How does a binder cover a greasy patch that is ringed with charges? Our target, a response regulatory domain-containing protein from Nitrospirota, offers methionine, isoleucine and leucine on a helical face, bordered by glutamates, an arginine and a polar loop carrying a tryptophan. A nanobody must bury the hydrocarbon while leaving the polar groups either water or a partner. Every structure and binding effect here, however plausible, is computed rather than measured.

Target sequence: MAEKILVVDDELLILSVIEKALSKEGYKIIKARNMEEFIISLRQAPFNMLITDVYMDWNTADGIISEVKEVSPSIKVLCMSGSADKSKKYPFIEKPFKISDLRKKVRDILDELS

Starting nanobody: EVQLQASGGGFVQPGGSLRLSCAASGSSFSSKIMGWFRQAPGKEREFVSAIGKSPPYKSYYADSVKGRFTISRDNSKNTVYLQMNSLRAEDTATYYCAPAALYARADNDSYWGQGTQVTVSS

The predicted pose of the binder on its target:
């Protein structure tokens, strides 16, 4: 089965770049740019991975992760950050990022044994 | 899992107003994004509004209700509210309140409470 990844970011261009880059690798990508899209996306649980921006006007990475774990308890997490917003709890990728770095980071995280 | 009970529904003329409320009897209400959902006969349960868990309680609305409905919460009473103004016939539905994440199970009635009926007709 294709591994399913939820991607949360309020910037449409970032979501589009990630979707295009990861879909070429065979992942199923679900995008959410705001609270409504996020809530609707939860109907497609379970997810293998969550990629989330660290800060959004309507929630934080910790808040998003907490909500997703209610429907995907074993979720793997990758945070996206600017240099000032780095998560200390979860793997992260710094914006701006290369597509090759994104692909490698995603595969490495998904291959980790819990 | 704690189910929430919505109340305050009723019959109203188009253009009228209703105020719904939903009180929780369990713990963790204050730690959840809360939402209002609705289901008309023969349709899927749909998102109406959500409110964040921390002040200033950011809120979000489905396009169909923006400008007409206002969500609010009172964590000291474990209660969420929906003020519905300028009601239209298409707002006729059973209304439910729940933690927003429950929308993942929108098609499984066993996770949802009874709801409260809102009927908008002349």

Numbering runs sequentially along each chain and follows no antibody scheme. Each mutant is compared with the parent, the best design so far, and all edits are in the binder.

## Mutant 1: one edit in each CDR

Problem: Is I33→E + K58→I + A100→V a gain or a loss for binding, in your view?

Solution: A predicted loss, so the parent stays. Binder I33 lies against target M35 and E67, K58 against target D57 and W58, and A100 against target I39. The mutant has no reliable pose. Placing a charge beside methionine may be costly, but we cannot separate the three edits.

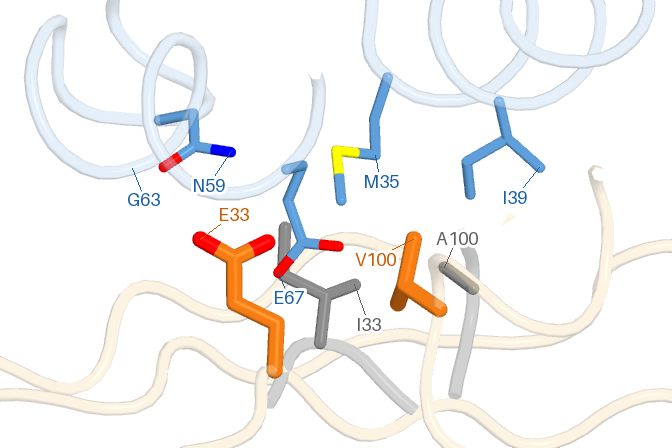
I33→E and A100→V near target M35, I39 and E67, with old side chains gray, new ones orange and target residues blue. Dashes in these pictures mark polar contacts in a single prediction; the description keeps to bonds found in a majority of the models.

## Mutant 2: CDR1 neighbours and R105

Problem: What would you expect from K32→R + I33→V + R105→L?

Solution: Expect much weaker binding. In the parent, K32 forms a salt bridge with target E70, which R105 only grazes. Valine is shorter than I33 and might reach target M35 less well, but no trustworthy complex emerges to check this.

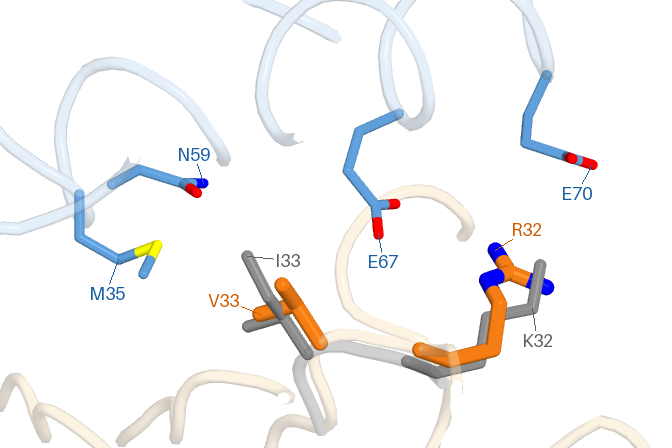
I33→V and K32→R beside target M35, E67 and E70.

## Mutant 3: branched side chains

Problem: Can I order I33→V + Y103→V + R105→I without worrying about losing binding?

Solution: No, predicted binding drops sharply, and the pose becomes uncertain. Binder Y103 spreads across target I39, I40 and R43. Valine could hardly cover as much, although the previous mutant fares badly with edits at 33 and 105 and the tyrosine intact.

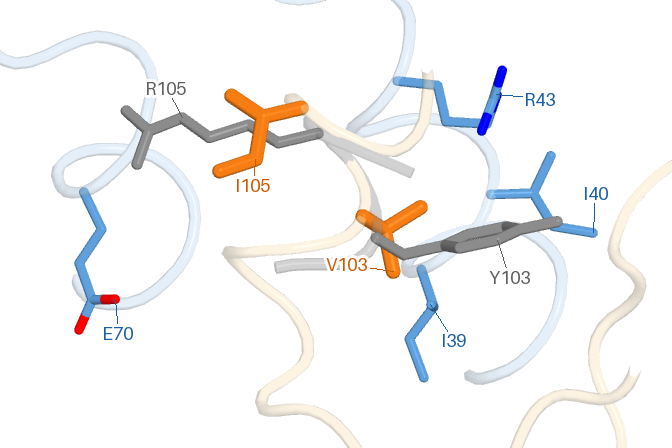
Y103→V and R105→I with target I39, I40, R43 and E70.

## Mutant 4: one methyl group

Problem: Before I put G52→A on the order sheet, does it hurt binding?

Solution: No, it is essentially neutral in the prediction, and we keep the parent. Binder G52 has no steady contact, whereas alanine brushes target M35 and W58. Elsewhere, binder A106 loses its contact with target R43. A methyl seems to fit without earning much.

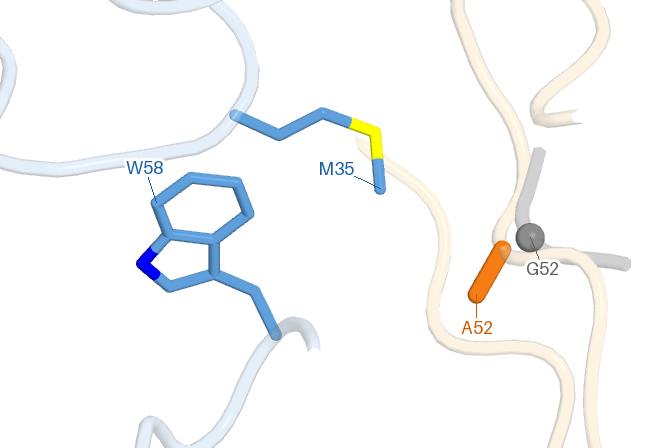
G52→A beside target M35 and W58.

## Mutant 5: an acid and a ring

Problem: Would you call I33→E + K58→Y a gain or a loss?

Solution: A large loss, as computed. The edits alter two contact regions at once, one facing target M35 and E67, the other target D57 and W58. With no dependable pose, we cannot say which matters more.

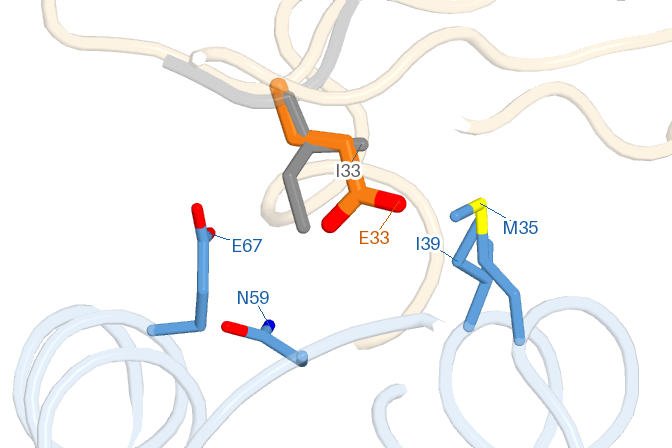
I33→E laid onto the parent's pose, near target M35, I39, N59 and E67.

## Mutant 6: three charged positions

Problem: What should happen if we apply K32→R + K53→L + D107→T?

Solution: Expect roughly unchanged binding, so the parent remains. Binder R32 bridges to target E67 while resting against the former partner, E70. Position 53 stays at the fringe, T107 gives up a faint contact with target R43, and binder A106 also leaves that arginine. Trading one salt bridge for another plausibly changes little.

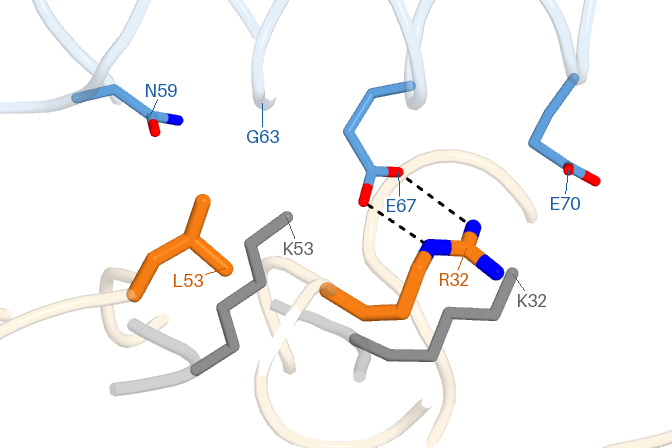
K32→R and K53→L with target N59, G63, E67 and E70.

## Mutant 7: leucine to threonine

Problem: Can I safely order L102→T?

Solution: Yes, binding is predicted to improve, and this becomes the parent. Neither side chain steadily touches the target, while binder Y60 shifts from target N34 and E36 to W58. The contacts do not explain the gain; perhaps a smaller, polar residue favors a useful CDR3 shape.

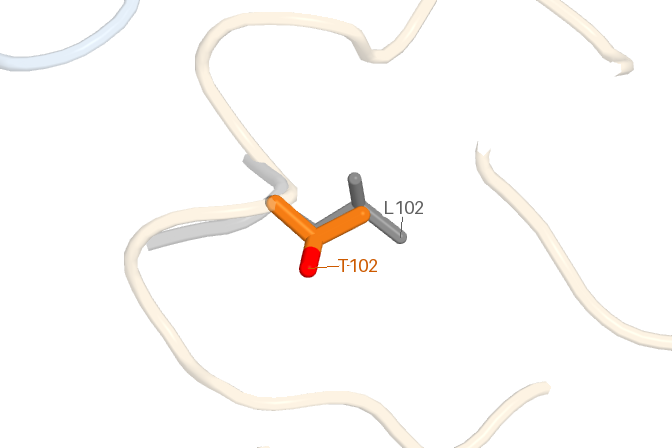
L102→T, with no target residue close enough to draw.

## Mutant 8: bulk and charge

Problem: Before I order K32→Y + G52→L + A106→E, tell me: does it hurt?

Solution: Yes, modelled binding suffers badly, with no convincing pose. Tyrosine cannot keep the salt bridge from binder K32 to target E70, and leucine may crowd target M35, which G52 already skims. Glutamate at 106 might seem a natural partner for target R43, but it does not rescue this combination.

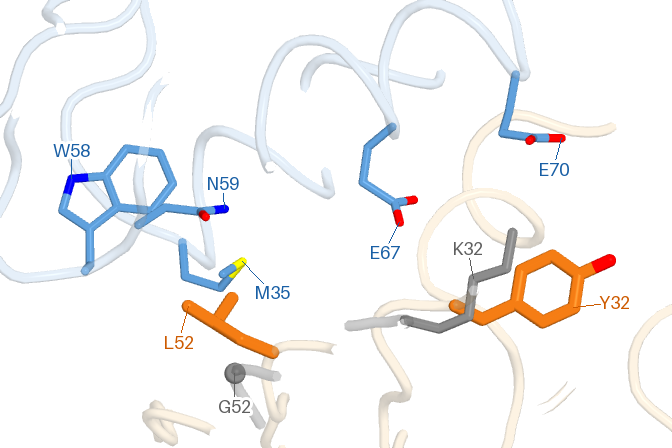
G52→L and K32→Y near target M35, W58, E67 and E70.

## Mutant 9: an arginine and a hydroxyl

Problem: Is I33→R + Y103→F a gain or a loss?

Solution: A heavy predicted loss, leaving no clear binding mode. Arginine brings a long, charged chain where binder I33 meets target M35. Phenylalanine keeps the ring that covers target I39, I40 and R43 but drops the hydroxyl. That looks gentler, yet either edit could be responsible.

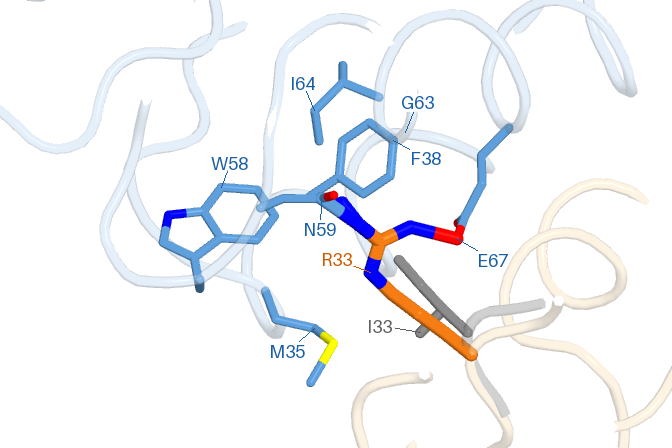
I33→R among target M35, F38, W58, N59 and E67.

## Mutant 10: lysine to asparagine

Problem: What would you expect from K32→N alone?

Solution: Expect about the same binding; the parent stays. The salt bridge to target E70 disappears, and binder N32 merely grazes target E67. The bridge thus appears dispensable, perhaps because exposed charges are nearly as well satisfied by water as by each other.

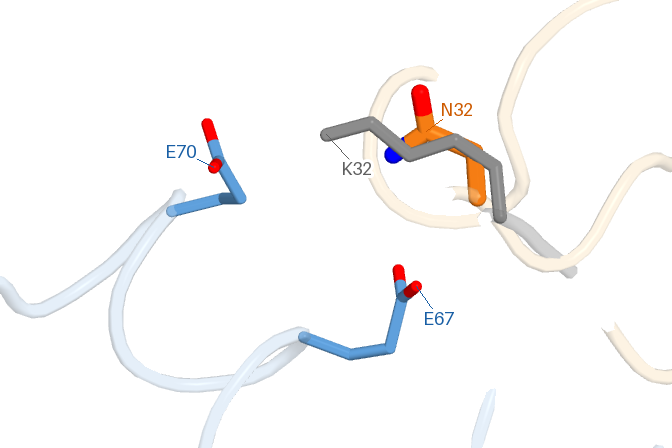
K32→N beside target E67 and E70.

## Mutant 11: positions 33 and 100

Problem: Can I order I33→E + A100→I without fear of losing binding?

Solution: Yes, computed binding improves, and both edits carry forward. Binder E33 gives up target M35 and hydrogen-bonds to target N59, despite lying near the like charge of target E67. Binder I100 keeps target I39 and also reaches E67, while binder K53 gains a hydrogen bond to target S66.

Recall that E33 also appears in mutants 1 and 5. Its value seems to depend on its company: the larger I100 may replace lost hydrophobic packing, though the parent now also has T102 and neither new edit is isolated.

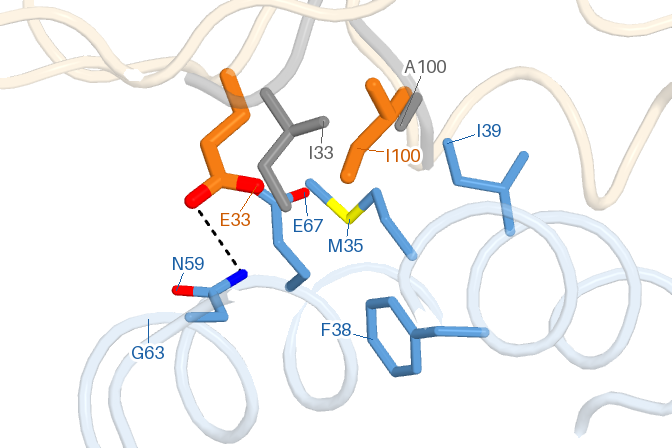
I33→E and A100→I with target M35, I39, N59 and E67.

## Mutant 12: along CDR3

Problem: Before I100→P + Y103→F + D107→S goes on the order sheet, does it hurt?

Solution: Yes, predicted binding suffers greatly and no pose is secure. Serine cannot keep the salt bridge that binder D107 now makes with target R43. Proline constrains the backbone where I100 meets target I39 and E67, and Y103 again loses its hydroxyl. Any of these could contribute.

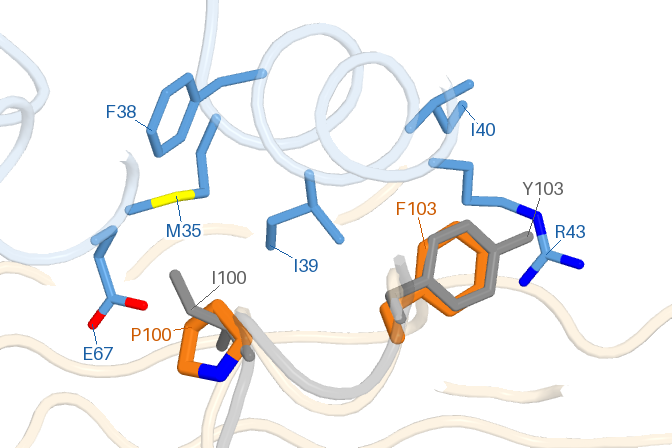
Y103→F and I100→P near target I39, I40, R43 and E67.

## Mutant 13: one ring out, one ring in

Problem: How do you judge F29→L + K58→Y, gain or loss?

Solution: A loss, by prediction. Position 29 has no steady target contact either way. Binder Y58 lies against target W58, N59 and T60, and binder A50 gains target M35, but the lysine's hydrogen bond to the target D57 backbone is gone. The added packing may not repay that bond.

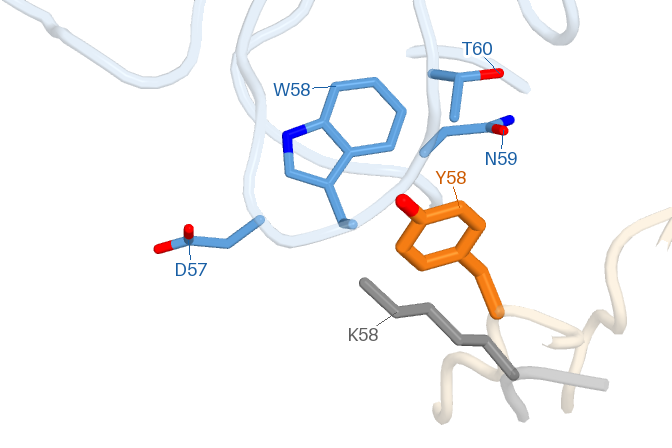
K58→Y beside target D57, W58, N59 and T60.

## Mutant 14: CDR2 and N108

Problem: What would you expect from G52→A + K58→Y + N108→D?

Solution: Expect stronger binding; this is our new parent. Binder Y58 again gives up the backbone hydrogen bond, but now covers target D57, W58 and N59. Binder A52 brushes N59, and D108 has no steady contact. Elsewhere, binder Y60 trades target W58 for a hydrogen bond to target N34, A50 meets target M35, and E33's charge no longer sits close to that of target E67.

G52→A alone is neutral in an earlier parent, and Y58 appears in two losses, so the benefit may lie in the combination.

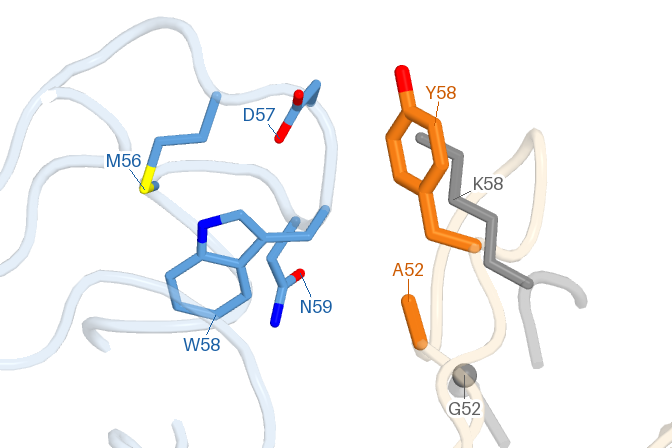
K58→Y and G52→A with target M56, D57, W58 and N59.

## Mutant 15: smaller side chains

Problem: Can I order F29→L + K32→N + S54→G without worry?

Solution: Yes, binding is expected to improve, and all three join the parent. Binder N32 again exchanges the salt bridge with target E70 for a light touch on target E67. Positions 29 and 54 have no steady contact before or after, so the contacts leave this gain unexplained.

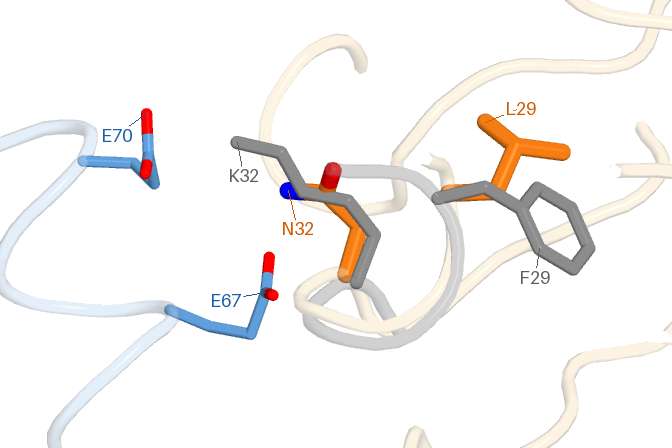
K32→N and F29→L, shown with target E67 and E70.

## Mutant 16: two amides and a valine

Problem: Before I commit to E33→N + A50→V + P55→Q, does it hurt binding?

Solution: Yes, severely, in the model. Binder N33 hydrogen-bonds to target E67 instead of N59, V50 adds target I39 to M35, and Q55 loses a faint touch on target T60. Meanwhile binder F37 leaves I39, Y58 leaves target D57 and W58, and binder D63 approaches the like charge of target E36. The new contacts seem to come at the expense of the wider fit.

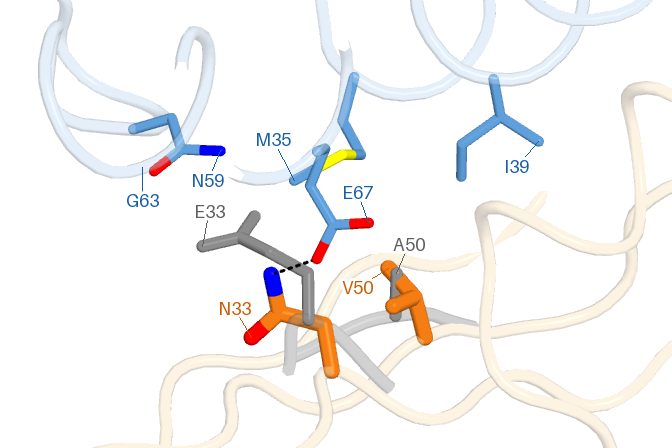
E33→N and A50→V near target M35, I39, N59 and E67.

## Mutant 17: redistributing bulk

Problem: Is S31→K + Y58→G + A101→L a gain or a loss, would you say?

Solution: A large computed loss, without a credible pose. Glycine removes the ring covering target D57, W58 and N59. Leucine may crowd target E70, where binder A101 rests, and lysine adds length where S31 skims target S66 and E67. We cannot apportion the damage.

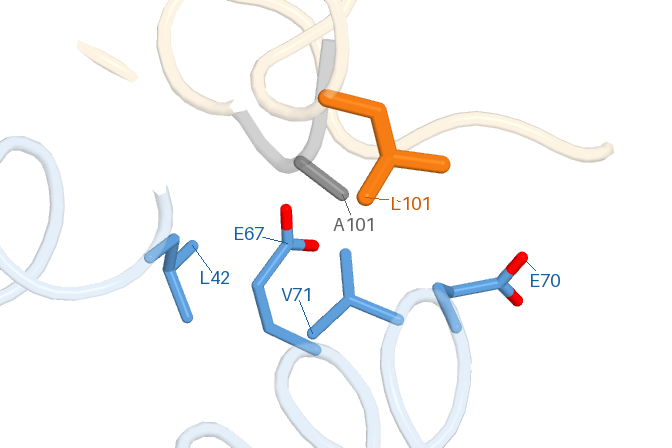
A101→L beside target L42, E67, E70 and V71.

## Mutant 18: positions 57, 106 and 110

Problem: What do you anticipate from Y57→A + A106→P + S110→D?

Solution: Expect little change in binding, and the parent stands. Positions 57 and 110 have no steady target contact. Proline rests on target R43 as alanine does, and binder Y103 gains a backbone hydrogen bond to R43 without evident benefit.

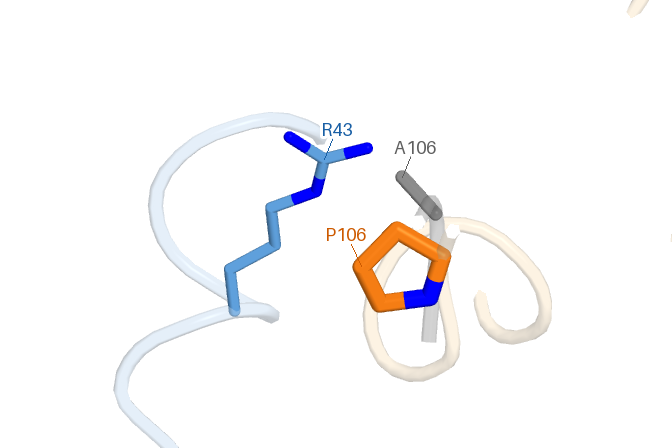
A106→P beside target R43.

## Mutant 19: lysine, alanine and histidine

Problem: Can I order A52→K + P55→A + A104→H and count on keeping binding?

Solution: No, predicted binding falls steeply, and the pose is unresolved. In the parent, A104 sits against target L42, while A52 and P55 just reach target N59 and T60, respectively. Lysine or histidine may be too large for an alanine's space.

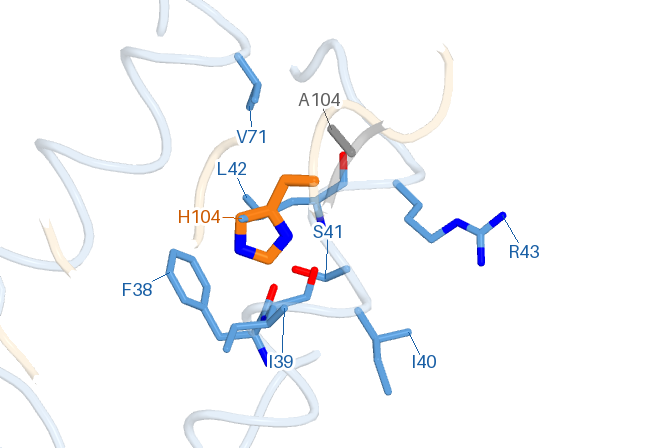
A104→H laid onto the parent's pose, among target I39, L42, R43 and V71.

## What this target wants

The best design is mutant 15, predicted to bind far better than the start. It carries F29→L + K32→N + I33→E + G52→A + S54→G + K58→Y + A100→I + L102→T + N108→D.

Final sequence: EVQLQASGGGFVQPGGSLRLSCAASGSSLSSNEMGWFRQAPGKEREFVSAIAKGPPYYSYYADSVKGRFTISRDNSKNTVYLQMNSLRAEDTATYYCAPIATYARADDDSYWGQGTQVTVSS

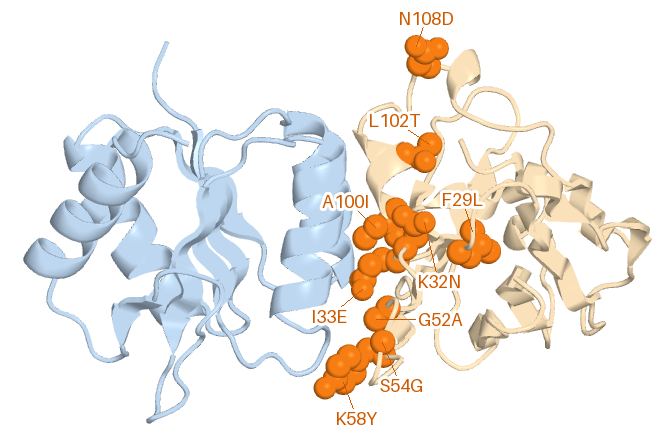
The final complex, with the target pale blue, the binder pale orange and side chains that differ from the start as orange spheres.

The predictions favor hydrophobic and aromatic cover for the helical face. Binder F37, F47, I100 and Y103 gather around target I39, with I100 also reaching target F38, while binder A50 and Y60 cover target M35. Small side chains at 101, 104 and 106 rest on target E70, L42 and R43, respectively.

At the rim, the favored design pairs binder E33 with target N59, K53 with target S66 and D107 with target R43, and lays Y58 along the target's D57–N59 loop. E33 and Y58 appear in gains only in certain combinations, and the salt bridge from position 32 seems optional. Positions off the interface deserve attention too, since L102→T improves predicted binding by itself.

The predictions argue against bulky residues at 52, 101 or 104, replacing Y103, or stripping position 58 to glycine. Each warning comes from mutants with several edits, so treat it as a suspicion to test one edit at a time.